The target was the RNase III domain of ribonuclease 3 from Nitratidesulfovibrio vulgaris: VDELQKTIGHRFGDMELLLTAMTHSSWANEQAVPVEHNERLEFLGDAVLELCVSEELFRRFPSAREGDLTRMRSRLVSKPSLEGVARELRLDMSLRLGKGEESQGGRERGSLLSDALEAMLGAVFLDAG

The starting binder was an antibody Fv, with VH and VL each numbered sequentially: VH: QVQLVQSGAEVKKPGASVKVSCKAFGYTFTDSLIHWVRQAPGQGLEWVGWILILTGDTNYAQKFQGRVTMTRDTSISTAYMELSRLRSDDTAVYYCAREELPRPAMDIWGQGTMVTVSS VL: DIQMTQSPSSVSASVGDRVTIACRASESIEDYLNWYQQRPGKAPQLLIYAASTLESGVPSRFSGSGSGTDFTLTINSLQPEDFATYYCQQSYGDDYTFGGGTKLEIK

All structures here were predicted, and every verdict on binding was calculated from them rather than measured.

The first mutant, VL Tyr96Lys in CDR-L3, lowered predicted affinity. The tyrosine had made a hydrogen bond to target Arg75, whereas the lysine could not be placed with confidence. A positive charge beside an arginine was a plausible cause, though the uncertain geometry left that a guess. The starting sequence remained the working design.

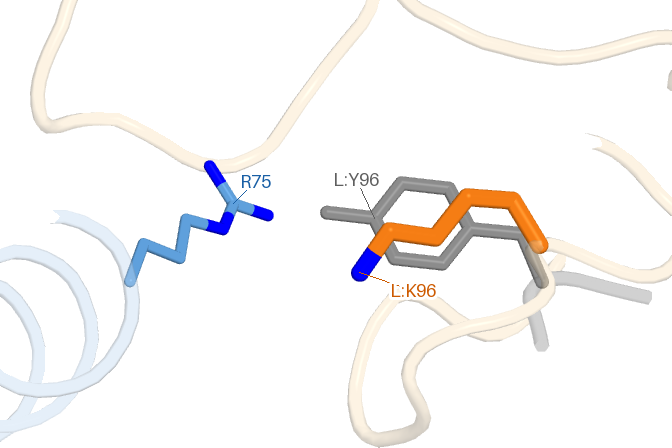
VL Tyr96Lys beside target Arg75, with the old side chain in gray, the new one in orange and the target in blue. Each close-up shows one of several predicted models, with close polar atoms joined by dashes; the text goes by what most predictions agree on, which may be fewer bonds.

With VH Asp57Gln, in CDR-H2, predicted affinity stayed about level. The aspartate had rested against target Pro80. Glutamine kept that contact, reached target Ser81 and hydrogen-bonded to target Ser78. Nearby, however, VH Leu52 lost its packing against target Arg75, as did VH Thr55 against target Ser81. The gains and losses may have cancelled, and the substitution was not kept.

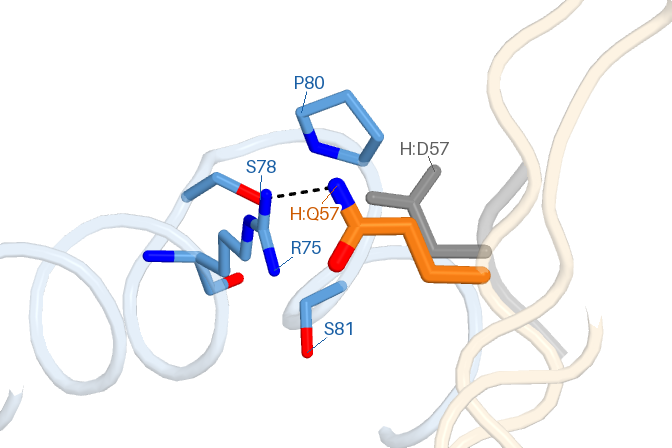
VH Asp57Gln with target Arg75, Ser78, Pro80 and Ser81.

VH Pro102Ile, in CDR-H3, was favored by the calculation. Proline had lain against target Phe61, Ala64, Asp68 and Met72, a largely nonpolar patch. Isoleucine covered much the same ground but exchanged the charged Asp68 for target Leu69, a more natural partner for a hydrocarbon side chain. Other contacts appeared too: VH Leu52 with target Leu76, VH Leu101 with target Phe61, and VH Pro104 with target Arg71. A closer hydrophobic fit seemed the likely explanation, and this mutant became the working design.

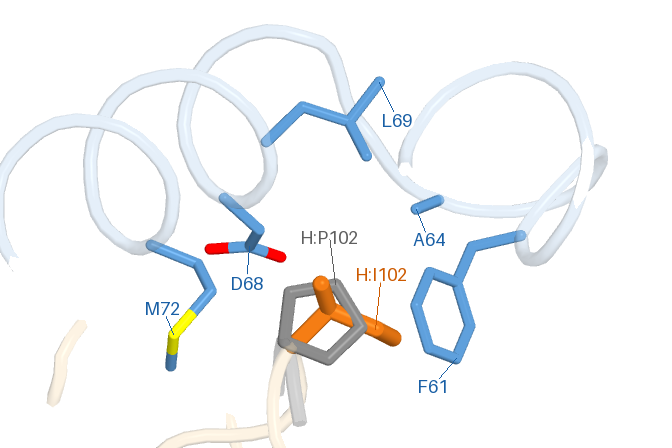
VH Pro102Ile with target Phe61, Ala64, Asp68, Leu69 and Met72.

At the same position, VH Ile102Leu made predicted affinity fall. Leucine retained all of isoleucine's partners and added target Asp68, while VL Tyr92 gained a backbone hydrogen bond to target Arg71. But the recently formed contacts of VH Leu52 and VH Pro104 disappeared, along with the salt bridge between VH framework residue Arg72 and target Glu88. Because these side chains are isomers, the result suggested that the position of the branch affected how the whole Fv sat. Isoleucine stayed.

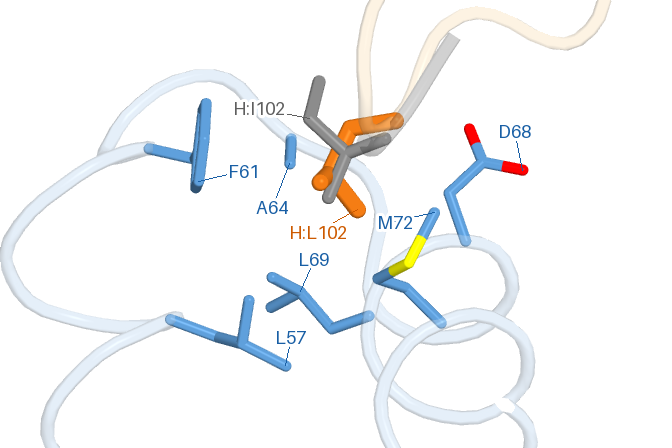
VH Ile102Leu with target Leu57, Phe61, Ala64, Asp68, Leu69 and Met72.

Next door in CDR-H3 came VH Leu101Trp, and predicted affinity rose. Leucine had touched target Phe61 and Met72. Tryptophan held both and extended to target Leu57, Arg60 and Leu76, all on helices. Its broad indole ring probably covered hydrophobic surface that leucine had been too small to reach. The tryptophan joined VH Ile102 in the working design.

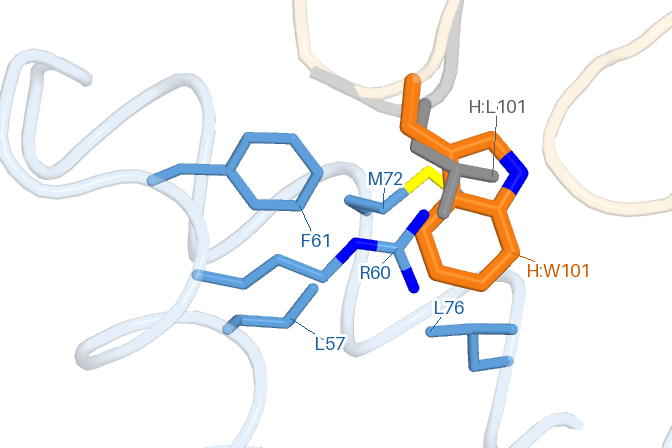
VH Leu101Trp with target Leu57, Arg60, Phe61, Met72 and Leu76.

The CDR-H2 substitution VH Thr55Lys was disfavored. Threonine had both packed against target Ser81 and hydrogen-bonded to it, and lysine preserved only the packing. VH Leu52 also lost touch with target Leu76, and the salt bridge from VH Arg72 to target Glu88 broke. A short hydroxyl side chain apparently suited this spot better than a long, charged one, so threonine was retained.

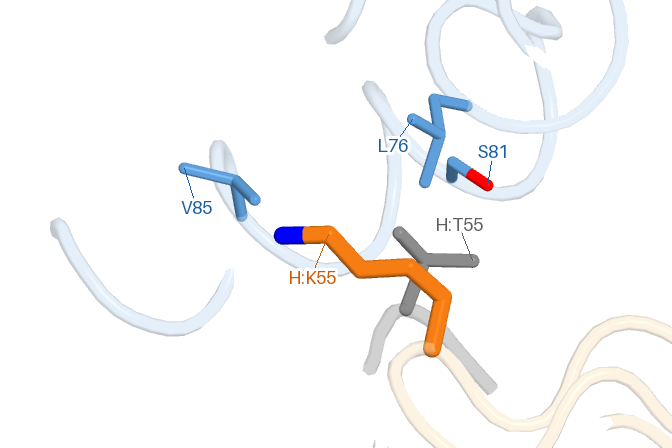
VH Thr55Lys with target Leu76, Ser81 and Val85.

VH Glu99Asp, in CDR-H3, sent predicted affinity sharply down. Glutamate had formed a salt bridge with target Arg75, but the model gave aspartate no reliable position. The charge was the same and the side chain only a methylene shorter, which suggested that reach was essential to this pairing. The working design kept its glutamate.

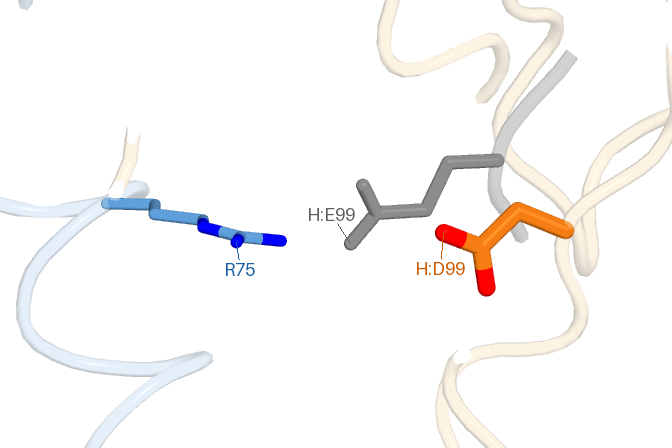
VH Glu99Asp with target Arg75.

For VL Tyr92Arg, in CDR-L3, the calculation showed no clear preference. The tyrosine had a backbone hydrogen bond to target Arg71, while the new arginine found no lasting partner. Target Arg71 gained a hydrogen bond from VL Tyr96 and lost its packing with VL Tyr32. This looked like a roughly even reshuffling of contacts, and the mutant was set aside.

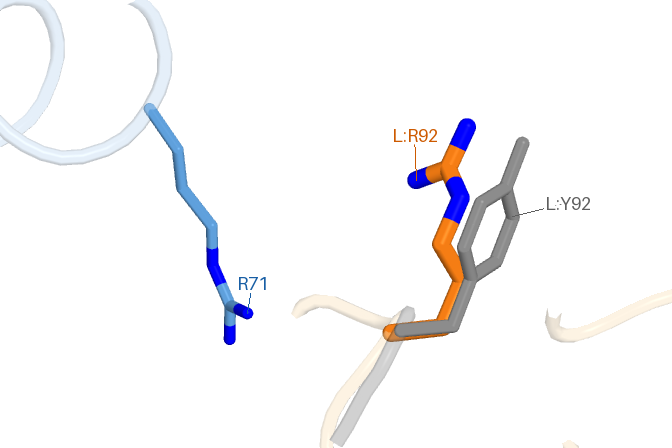
VL Tyr92Arg with target Arg71.

Back in CDR-H2, VH Asp57Glu left predicted affinity essentially unchanged. In the working design of that stage, aspartate already hydrogen-bonded to target Ser78 and lay against target Pro80 and Ser81. Glutamate did the same and added a hydrogen bond to Ser81. Such bonds compete with water, which may be why the addition brought no evident benefit. It was not carried forward.

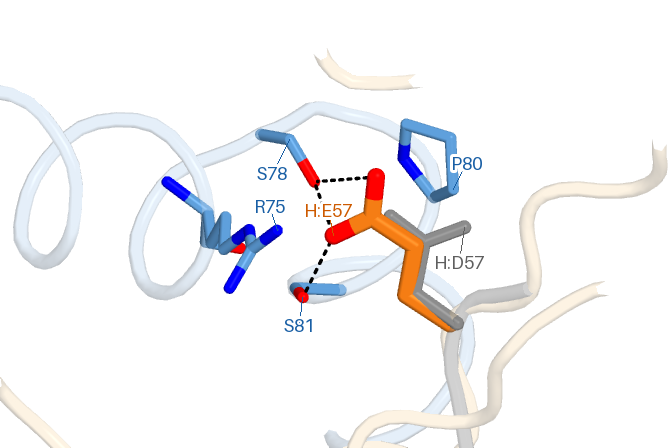
VH Asp57Glu with target Arg75, Ser78, Pro80 and Ser81.

VH Asp57Ala then raised predicted affinity. Alanine gave up the hydrogen bond to target Ser78 and simply kept the packing against target Pro80 and Ser81, so the contacts alone did not explain the gain. Perhaps a methyl group fitted there without the cost of stripping water from a polar group, a cost that aspartate, glutamate and glutamine would all have paid. Alanine entered the working design.

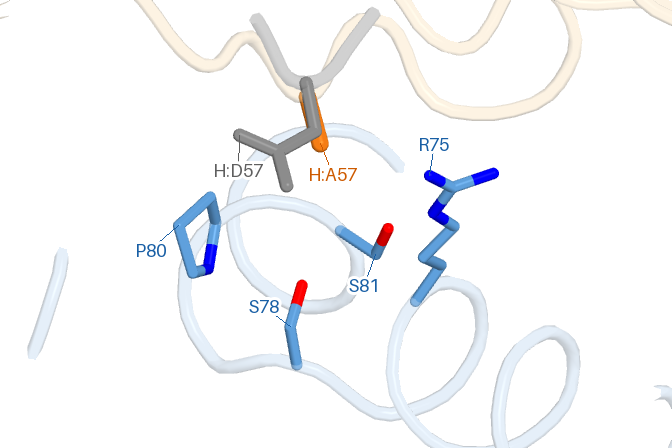
VH Asp57Ala with target Arg75, Ser78, Pro80 and Ser81.

When that side chain was enlarged in VH Ala57Ile, predicted affinity fell steeply. Isoleucine still met target Pro80 but no longer Ser81. VH Leu52 came away from target Leu76, and VH Thr55 from target Val85. A new salt bridge between VL Asp94 and target Arg75 did not make up the difference. The branched bulk may have displaced CDR-H2, implying that alanine's small size mattered as well as its nonpolar character. Alanine remained.

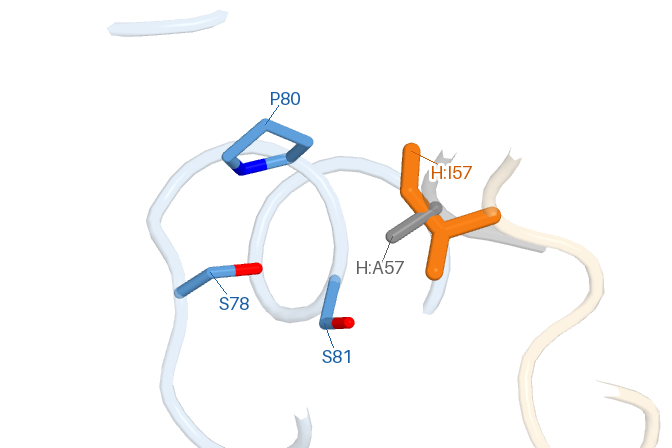
VH Ala57Ile with target Ser78, Pro80 and Ser81.

VL Tyr96Asp, in CDR-L3, was neither favored nor disfavored. The hydrogen bond to target Arg75 was lost, and aspartate made no persistent contact of its own. Meanwhile, target Arg71 acquired a salt bridge with VH Glu99 and packing from VH Pro104, possibly in compensation. Since the tyrosine could be replaced, the earlier penalty for lysine more likely reflected its positive charge than the missing bond alone. The working design was unchanged.

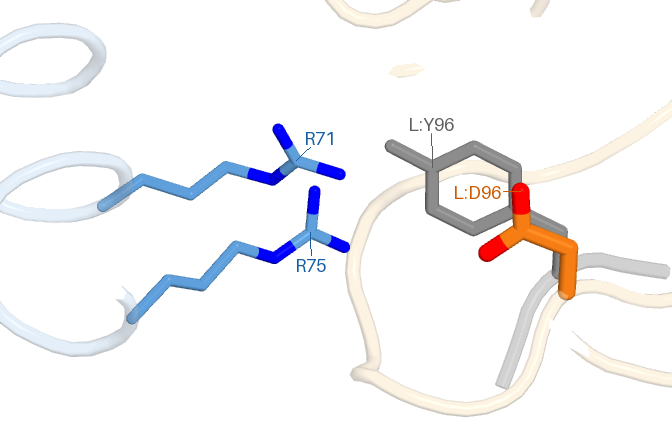
VL Tyr96Asp with target Arg71 and Arg75.

With VH Pro104Ala, in CDR-H3, predicted affinity held roughly steady. Proline had only grazed target Asp68 and Arg71, and alanine brushed just the latter. VH Ile102 also lost its contact with target Ala64. The proline seemed to contribute little directly, but alanine offered no advantage and was not adopted.

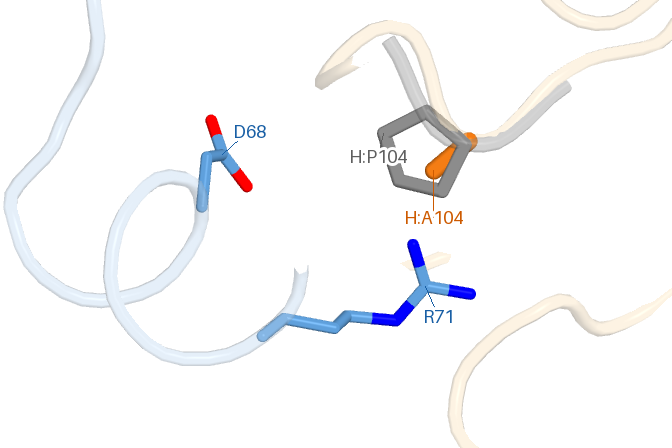
VH Pro104Ala with target Asp68 and Arg71.

VL Gly93Gln, in CDR-L3, made little difference to predicted affinity. Glycine had been in marginal contact with target Arg71, and glutamine did not engage the target consistently. VH Pro104 gained packing against target Arg71 and VL Asp94 a salt bridge to target Arg75, but the contacts did not reveal why these brought no benefit. Glycine stayed.

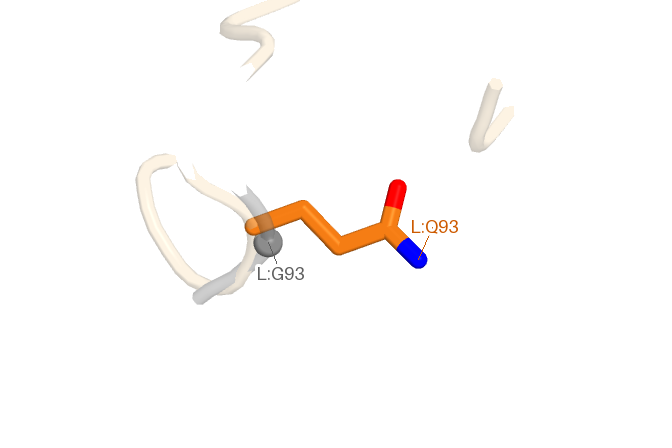
VL Gly93Gln, with no target residue near enough to be drawn.

The best design overall carried VH Asp57Ala + Leu101Trp + Pro102Ile, with VL unchanged. Its interface was modelled with confidence, and its predicted affinity stood far above that of the start. Its sequence was: VH: QVQLVQSGAEVKKPGASVKVSCKAFGYTFTDSLIHWVRQAPGQGLEWVGWILILTGATNYAQKFQGRVTMTRDTSISTAYMELSRLRSDDTAVYYCAREEWIRPAMDIWGQGTMVTVSS VL: DIQMTQSPSSVSASVGDRVTIACRASESIEDYLNWYQQRPGKAPQLLIYAASTLESGVPSRFSGSGSGTDFTLTINSLQPEDFATYYCQQSYGDDYTFGGGTKLEIK

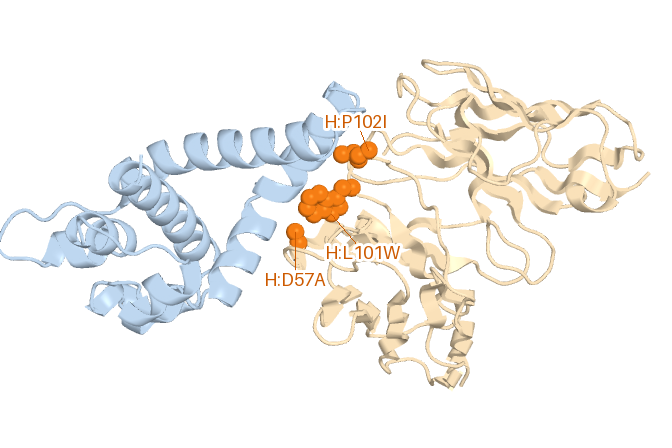
The final complex, with the target in pale blue, the binder in pale orange and the substituted side chains as orange spheres.

What the predictions favored against this target was, first, well-shaped hydrophobic cover for the patch around its Phe61, Met72 and Leu76: a large aromatic at VH 101, and isoleucine rather than leucine or proline at VH 102. Beside target Pro80 and Ser81 they favored compact residues, with alanine at VH 57 and a hydrogen-bonding threonine at VH 55.

Around that core lay a polar network. VH Glu99 paired with target Arg75, against which VH Leu33, Trp50 and Leu52 packed. Further salt bridges, never tested by substitution, joined VH Asp31 to target Arg60, VL Asp31 to target Arg65, and VH Arg72 to target Glu88. VL Tyr32 and the CDR-L3 backbone engaged the area of target Asp68 and Arg71.

The calculation disfavored a shorter acid at VH 99, branched bulk at VH 57, and lysine at VH 55 or VL 96. Extra polar contacts did not reliably help, and the predicted gains came from nonpolar side chains that appeared to match the space available.